Designing a minibinder against a bacterial bleomycin resistance protein

The target is a bleomycin resistance protein from bacteria.

Target sequence: MRDFRDAKLMAKVLKQAFADRKTSLSHSQALEIVAAQFGYDQWNILSAKIEADDKAPPMRDGHVGIQPPIPIFRIFDVEKAMEFYCSFLGFTLDWEHRFGDNSPLYCQVSREGMILHLSEHAGDASPGARTFVRVTDAPALQAELAAKNYRYMKPGVQKAPWGLEVEVIDPFNNRITFCQQQGDGQDG

Starting binder sequence: DILEFFEYIIERILAGEEFEELPIMSDTELNQFYKLLIDRGFTVLSDDFYPEVIDGEEYEIVTIYLEKDDDEYELDIILVDDEDLQ

Structure prediction before any mutation:
């Protein structure tokens, strides 16, 4: 996703896209649309935020804003991957990318706070990856998955020392363990 | 043609036969090969990428670990860029 600092460029691209479709969009209208996309009521509000950020002294203390990791899973069949991640696990396909028509796919899927990248590219990831994910209600997840009638898997709820788990395995041997953990630390 | 090449490799793997020369695949062909392996009931357990010098030239080797019907298999291939297949 582009940074709001690119908002003027985004508005120019938006205006051109409308012009390519023989629909007029004024520059000020494009700016207001972009502002709304970033959650601001008016362009002058977003513009003020951009100007304030640009004028801020370089007082950044070198802080590296590390975000939650995004696992990369290796896939070999896009249709099977979409069936598993989107139809079965209920993920949303956020975006996809190919360098050319027949090039390997790289895409993002997500559900709530969980984000994955799926890659057909050799070397991006090895098959057989695993990830561990906290959920609030593992039995409810199991019931949801069972109701999907996915032909290749019917995961159950497993009891572990640290909570209730539902493990799924995709067609490419990647695994996700969804765990409803008993509070922080066993027995306090 | 490429499918016949992949079928030949699979037949050699299942027969337990060694290759005189390592199969050569591009990145695109490797993805197609993995798709065929899964369609034929294999599980790709893992792969490992490493450089190796052969006759003074450096190549990228991929070791592929496979399973089918409780038997495990290992295959080495040379990975090349698509433009190097000519």
């Amino acid at each position: 996703m582009r940074d709001f600092r690119d908002a003027k460029l985004m508005a120019k691209v938006l205006k051109q896209a409308f012009a390519d479709r023989k629909t007029s969009l004024s520059h000020s209208q494009a700016l207001e649309i972009v502002a709304a996309q970033f959650g601001y009521d008016q362009w002058n509000i977003l513009s003020a935020k951009i100007e304030a950020d640009d004028k801020a002294p370089p007082m950044r203390d070198g802080h590296v804003g590390i975000q939650p990791p995004i696992p990369i899973f290796r896939i070999f069949d896009v249709e099977k991957a979409m069936e598993f991640y989107c139809s079965f696990l209920g993920f949303t396909l956020d975006w996809e990318h190919r360098f050319g028509d027949n090039s390997p796919l790289y895409c993002q899927v997500s559900r709530e706070g969980m984000i994955l990248h799926l890659s057909e590219h050799a070397g991006d990831a090895s098959p057989g990856a695993r990830t561990f994910v906290r959920v609030t209600d593992a039995p409810a997840l199991q019931a949801e998955l069972a109701a999907k009638n996915y032909r290749y898997m019917k995961p159950g709820v497993q009891k572990a020392p640290w909570g209730l788990e539902v493990e799924v395995i995709d067609p490419f041997n990647n695994r996700i363990t969804f765990c409803q953990q008993q509070g922080d630390g066993q027995d306090g | 043609d490429i499918l016949e090449f992949f079928e030949y490799i699979i037949e050699r793997i299942l027969a337990g036969e060694e290759f005189e020369e390592l199969p050569i695949m591009s990145d695109t062909e490797l993805n197609q090969f993995y798709k065929l392996l899964i369609d034929r009931g294999f599980t790709v357990l893992s792969d490992d990428f490493y450089p190796e010098v052969i006759d003074g030239e450096e190549y990228e080797i991929v070791t592929i670990y496979l399973e089918k019907d409780d038997d495990e298999y290992e295959l080495d291939i040379i990975l090349v860029d698509d433009e190097d297949l000519q």

All structures and binding effects here come from computed models of the complex, not from measurements.

Round 1. In the presence of the binder substitutions Lys35 to Arg and Asp82 to Glu, predicted binding is enhanced. On helix 2, Lys35 rests against target Asp77; arginine keeps that contact, lies against target Phe76 and hydrogen-bonds to its backbone. Loop position 82 has no lasting contact either way. Arginine looks the likelier contributor, but this round cannot separate the two. Both are carried into the parent, the best design so far.

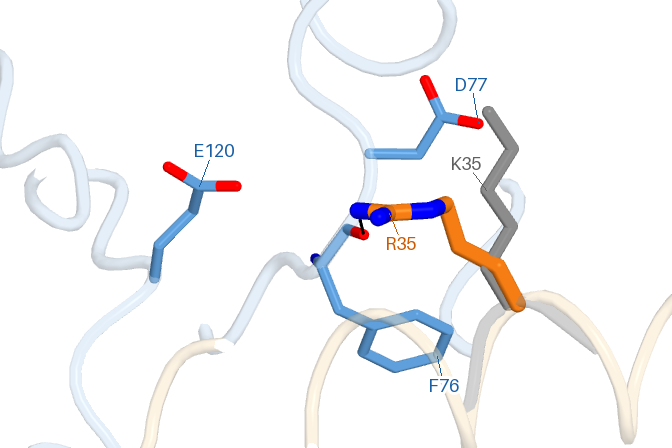
Lys35 to Arg near target Phe76, Asp77 and Glu120, with the old binder laid onto the new pose, the old side chain gray, the new one orange and target residues blue. Only one of the repeated predictions is pictured each time, with dashes for its possible hydrogen bonds; only those that persist from model to model count as bonds in the text.

Round 2. The mutant Asp47 to Leu is classified as strongly affinity-reducing in the prediction. In the parent, Asp47 on strand 1 hydrogen-bonds to target Ser126 through both backbone and side chain. A leucine side chain cannot form such a bond, which may explain the loss, although the variant cannot be placed reliably on the target.

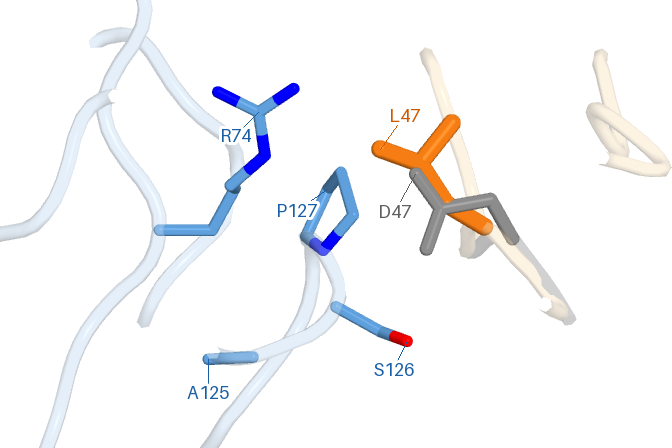
Asp47 to Leu, overlaid on the parent's pose, near target Arg74, Ser126 and Pro127.

Round 3. In this binder, Ile38 to Leu boosts predicted binding. Both side chains sit on helix 2 against target Phe76, so the contacts do not explain the gain. Leucine generally suits a helix better than the beta-branched isoleucine, and it may also fit the aromatic ring better. Leu38 joins the parent.

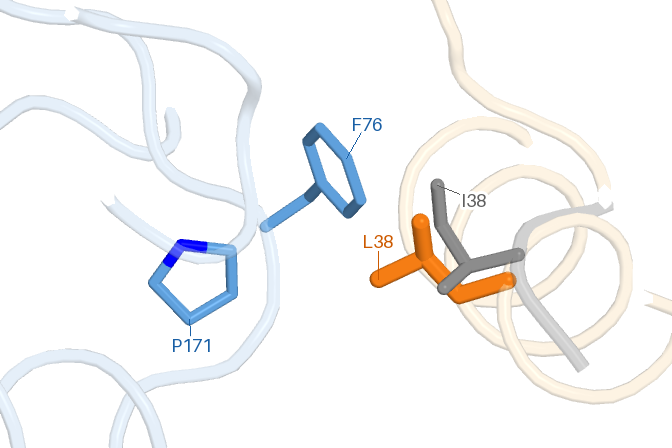
Ile38 to Leu beside target Phe76 and Pro171.

Round 4. Here Thr28 to Asp and Asp47 to Met are examined. Predicted binding is greatly diminished. The binder adopts a different pose, with position 28 on helix 2 grazing target Ala122 instead of Asn102. Met47 leaves target Ser126 for Phe76 and Phe172 and forms a backbone hydrogen bond with Pro171. These contacts apparently cannot replace the polar attachment at Ser126, though Asp28 may share the blame.

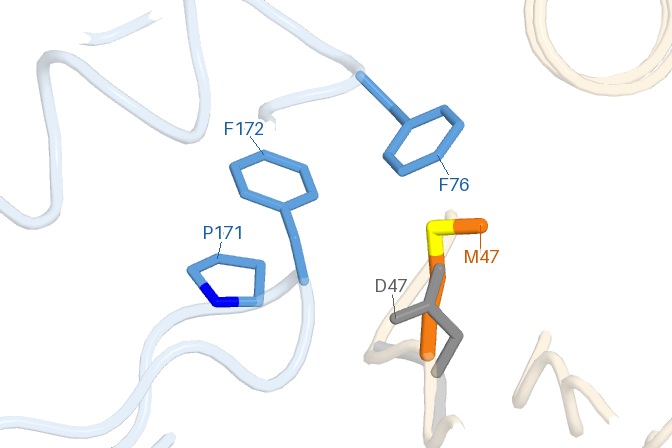
Asp47 to Met near target Phe76, Pro171 and Phe172, with the parent laid onto the new pose.

Round 5. In the presence of Arg35 to Lys, modelled binding appears essentially unaffected. The reversal gives up this position's contacts with target Phe76 but keeps Asp77, while binder Asn31 and Tyr34 gain contacts with target Glu120 and Arg74, respectively. Either long, positive side chain seems to serve in this background, a caution against crediting round 1 to arginine alone. The parent keeps Arg35.

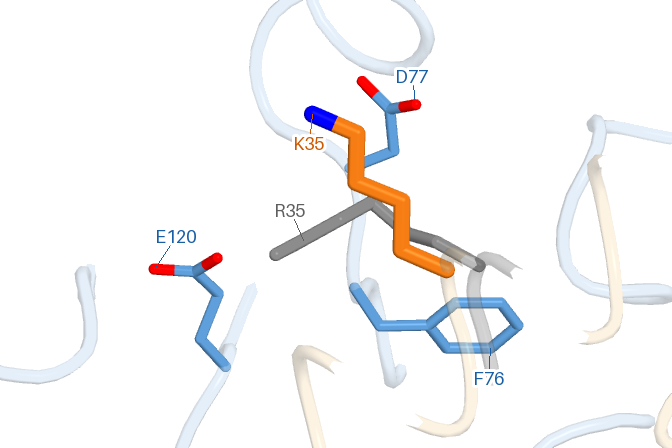
Arg35 to Lys beside target Phe76, Asp77 and Glu120.

Round 6. The prediction classifies the mutant Arg35 to Asn as strongly affinity-reducing. Asparagine hydrogen-bonds to target Asp77 but no longer reaches Phe76. New salt bridges, from binder Asp39 to target Lys80 and binder Asp47 to target Arg74, do not compensate. Since lysine also lacks the Phe76 contacts and is tolerated, the likelier cause is lost length and positive charge beside the acidic Asp77.

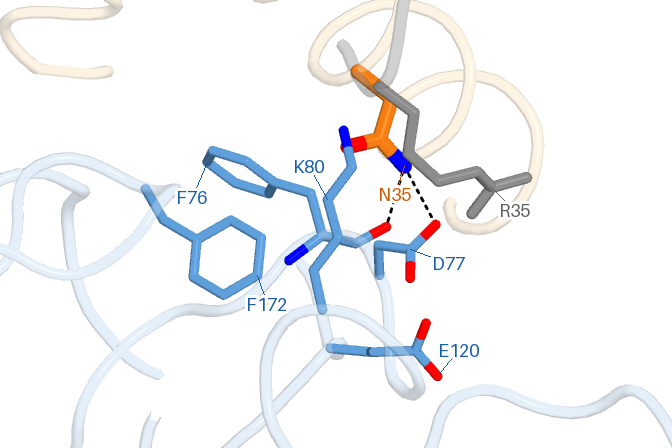
Arg35 to Asn among target Phe76, Asp77, Lys80 and Glu120.

Round 7. In this binder, Leu45 to Lys reduces predicted binding. Either residue on strand 1 only brushes target Pro127, Gly128 and Asn173. Nearby, however, binder Asp47 loses its side-chain hydrogen bond and close fit with target Ser126. The lysine may therefore act indirectly, by disturbing how the strand lies along this target loop.

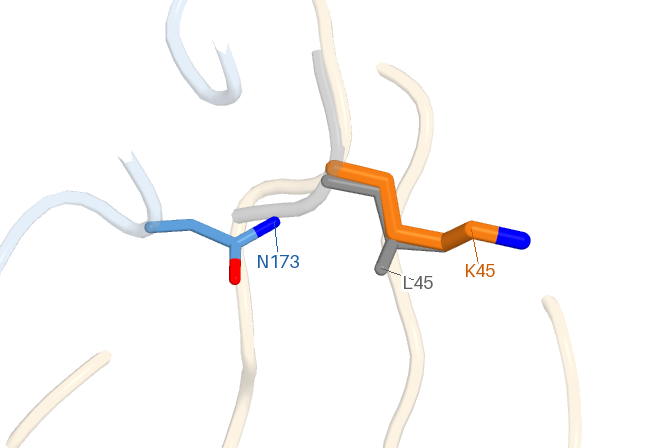
Leu45 to Lys beside target Asn173.

Round 8. Here Phe5 to Glu and Ser46 to Thr are examined. Predicted binding is enhanced. Position 5, on helix 1, makes no persistent target contact before or after. On strand 1, Ser46 only skims target Ser126 and Pro127, whereas Thr46 hydrogen-bonds to the Pro127 backbone. Threonine favors strands and may hold its hydroxyl in a better position, although its effect is not isolated from that of Glu5. Both enter the parent.

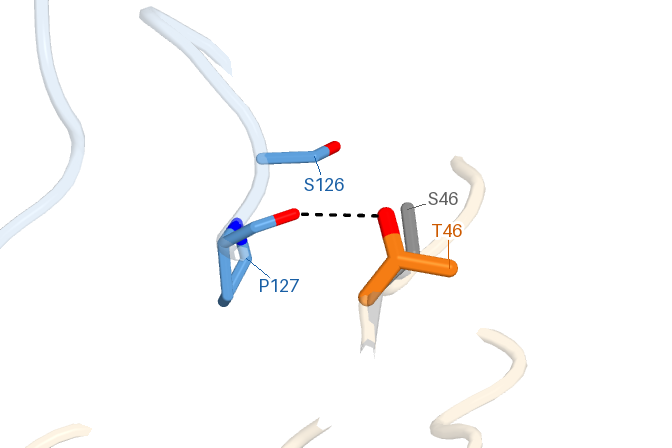
Ser46 to Thr beside target Ser126 and Pro127.

Round 9. In the presence of Leu79 to Val, computed binding appears about the same. Leu79 on strand 3 leans on target Ala122, and the shorter valine loses that contact, while binder Asp47 gains one with target Pro127. The contact from position 79 thus seems dispensable. The parent retains leucine.

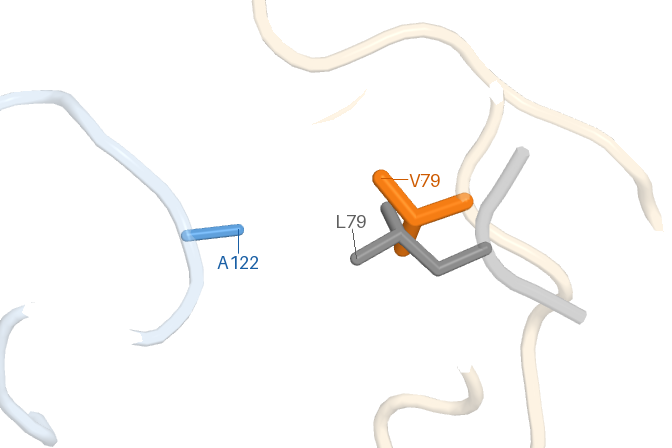
Leu79 to Val near target Ala122.

Round 10. The mutant combining Asp27 to Phe and Tyr34 to Leu is predicted to be strongly affinity-reducing. Both positions lie on helix 2. Phe27 still touches target Ala122 but cannot keep the aspartate's hydrogen bond to its backbone, and binder Leu79 loses contact with that alanine. Leu34 meets target Phe76 as tyrosine does. The lost hydrogen bond is a plausible cause, but this pair alone cannot establish it.

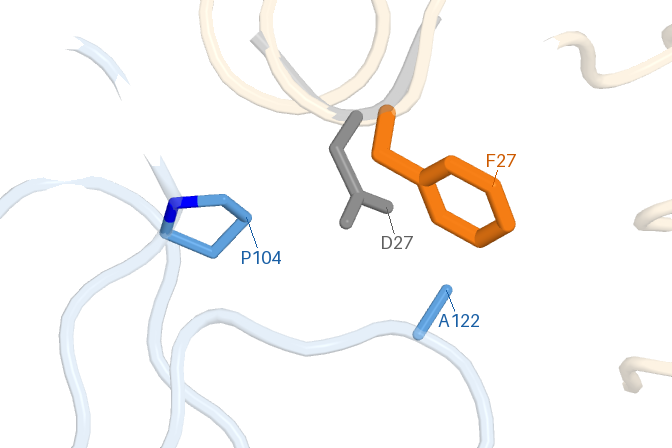
Asp27 to Phe near target Pro104 and Ala122, with the parent laid onto the new pose.

Round 11. In this binder, Asn31 to Ile with Arg35 to Val sharply reduces predicted binding. In the parent, Asn31 on helix 2 hydrogen-bonds to target Arg74 and the Glu120 backbone, while Arg35 bonds to the Phe76 backbone and forms a salt bridge with Glu120. The variant has no dependable binding pose. Nonpolar, beta-branched side chains presumably dismantle this network and may also strain the helix.

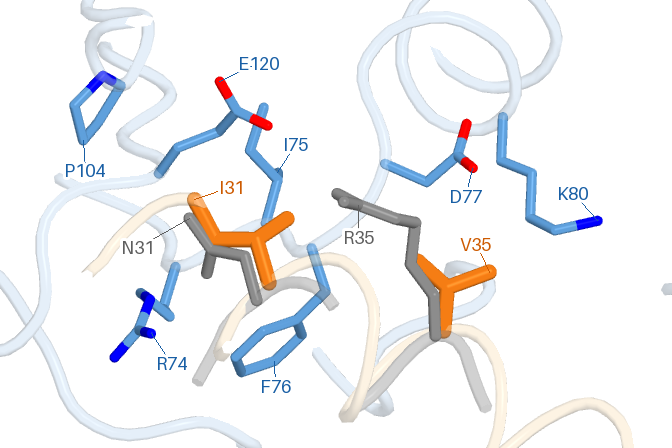
Asn31 to Ile and Arg35 to Val among target Arg74, Phe76, Asp77 and Glu120.

Round 12. Here Asn31 to Tyr and Leu45 to Ile are examined. Modelled binding is greatly diminished, and the binder's placement becomes uncertain. Tyrosine may be too bulky for the space asparagine occupies among target Arg74, Phe76 and Glu120. Leu45 hydrogen-bonds to target Asn173 through its backbone, which isoleucine could in principle also do. Suspicion therefore falls on position 31, without proof.

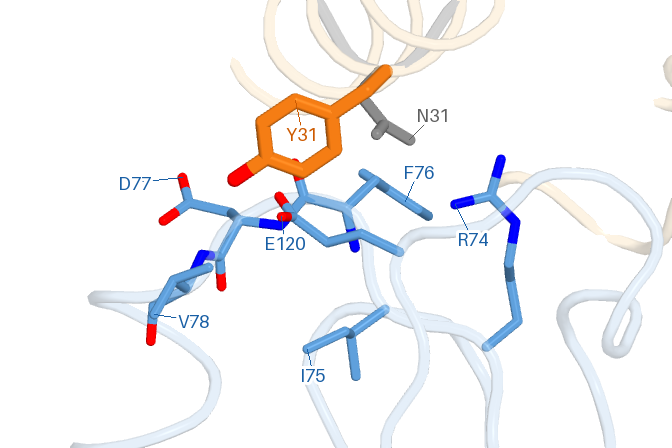
Asn31 to Tyr, overlaid on the parent's pose, near target Arg74, Phe76 and Glu120.

Round 13. In the presence of Leu45 to Lys and Asp47 to Lys, predicted binding is severely diminished. These positions tie the parent's strand 1 to target Asn173 and Ser126, and no convincing arrangement emerges for the variant. Lys45 is already unfavorable alone in an earlier parent. Reversing the charge at position 47, near the positive target Arg74, probably adds to the damage.

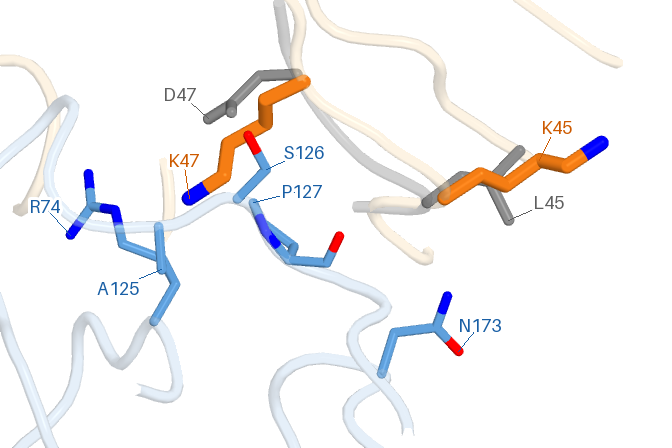
Leu45 to Lys and Asp47 to Lys, overlaid on the parent's pose, near target Arg74, Ser126 and Asn173.

Round 14. The mutant Leu79 to Phe is classified as affinity-neutral in the prediction. The ring rests on target Ala122, as leucine does. With both a smaller and a larger hydrophobic residue tolerated, this position appears to place little demand on size. The parent is unchanged.

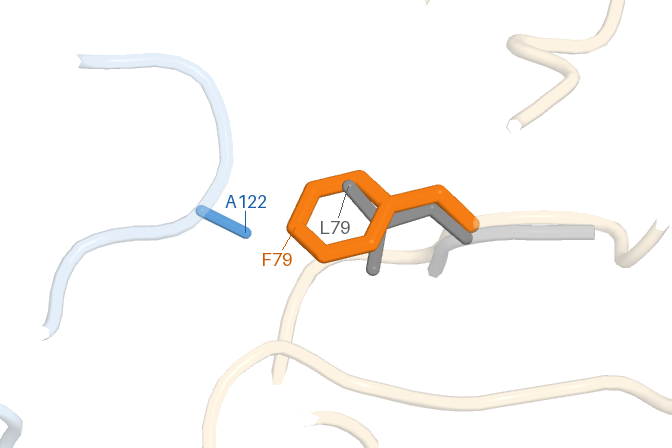
Leu79 to Phe beside target Ala122.

Round 15. In this binder, Thr46 to Phe with Phe49 to Pro greatly reduces predicted binding. The model cannot settle on a trustworthy pose. Phe46 lacks the hydroxyl suited to bonding with the target Pro127 backbone, and Pro49 removes the ring that covers target Ala122 and Gly123. Proline also has no backbone amide hydrogen and may distort strand 1. Either substitution, or both, could be responsible.

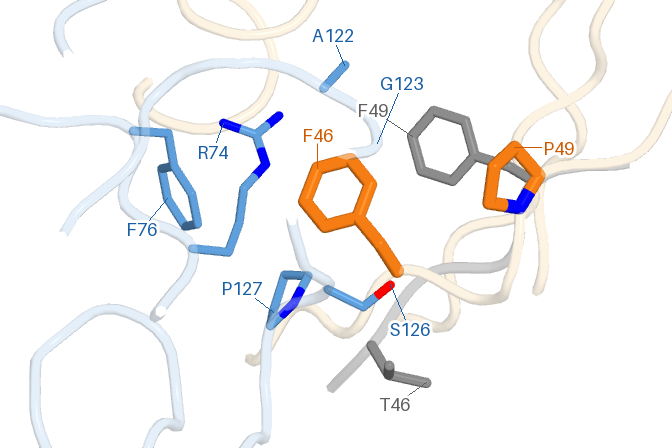
Thr46 to Phe and Phe49 to Pro, overlaid on the parent's pose, near target Ala122, Gly123, Ser126 and Pro127.

Round 16. Here Tyr34 to Leu is examined alone. Predicted binding is essentially unaffected. Leucine preserves the contact with target Phe76, suggesting that hydrophobic surface suffices without an aromatic ring. The large loss in round 10, from the same parent, now points to Asp27 to Phe, either by itself or in combination. The parent keeps Tyr34.

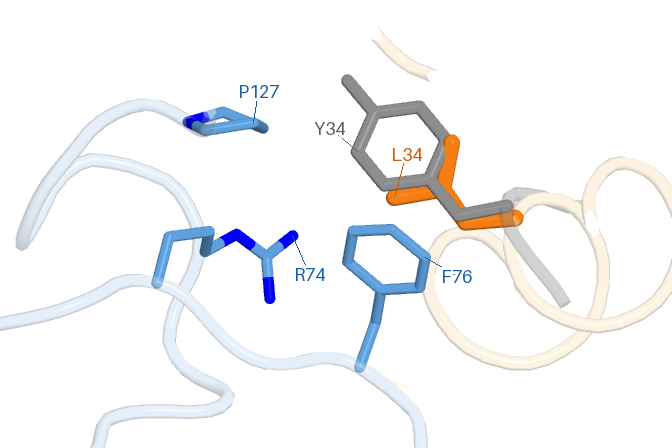
Tyr34 to Leu near target Arg74, Phe76 and Pro127.

Round 17. In the presence of Asn31 to Val and Phe49 to Asp, computed binding is greatly diminished. Val31 touches target Pro104 and Glu120 without asparagine's hydrogen bonds, and Asp49 scarcely reaches target Ala122 and Gly123. The binder shifts: Thr28 engages target Asn102, Thr46 trades target Pro127 for Ser126, and Thr43 and Leu45 release target Asn173. The pair seems to unseat both helix and strand, though their separate shares are unknown.

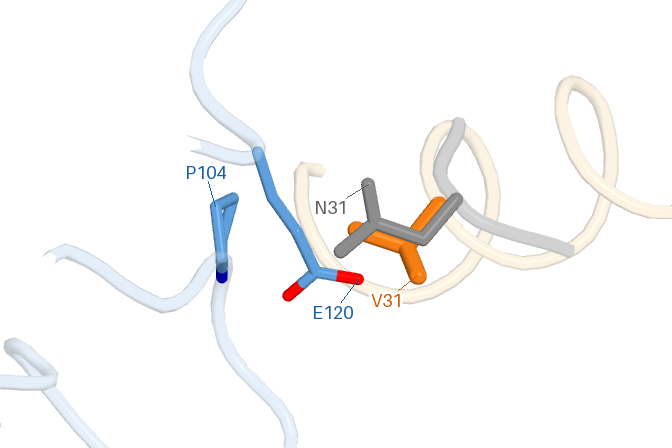
Asn31 to Val near target Pro104 and Glu120, with the parent laid onto the new pose.

The best design overall is the parent formed in round 8. It carries Phe5 to Glu, Lys35 to Arg, Ile38 to Leu, Ser46 to Thr and Asp82 to Glu. Its predicted binding is far better than that of the starting binder, and its interface is modelled with confidence.

Final binder sequence: DILEEFEYIIERILAGEEFEELPIMSDTELNQFYRLLLDRGFTVLTDDFYPEVIDGEEYEIVTIYLEKDDDEYELDIILVDEEDLQ

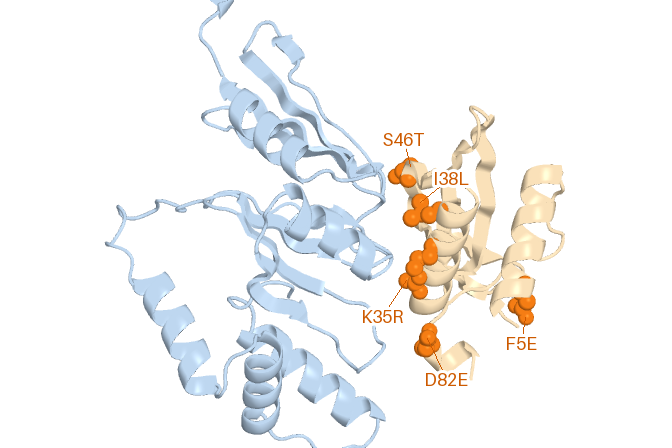
The final complex, with the target pale blue, the binder pale orange and side chains that differ from the start as orange spheres.

The predictions favor a binder that holds this target with helix 2 and strand 1. On the helix, they favor hydrophobic side chains against target Phe76: tyrosine or leucine at 34, and leucine over isoleucine at 38. Alongside these they favor polar residues, with Asp27 bonding to the target Ala122 backbone, Asn31 linking target Arg74 and Glu120, and a long, positive arginine or lysine at 35 beside target Asp77.

On the strand, the favored design places Thr46 at the target Pro127 backbone, Asp47 at target Ser126 and the Phe49 ring over target Ala122 and Gly123. Binder Thr43 and the Leu45 backbone meet target Asn173, and Val44 lies against target Phe76 and Pro127. The preferences at 27, 31, 46 and 49 rest on paired substitutions, and positions 43 and 44 are untested. Position 79 accepts valine, leucine or phenylalanine.

The predictions disfavor asparagine at 35, lysine at 45 and hydrophobic replacement of Asp47. They also disfavor the pairs that put lysine at 47, proline or aspartate at 49, or nonpolar or aromatic residues at 27, 31 or 46. Above all, they favor keeping the binder's hydrogen bonds to the target's loops over exchanging them for hydrophobic bulk.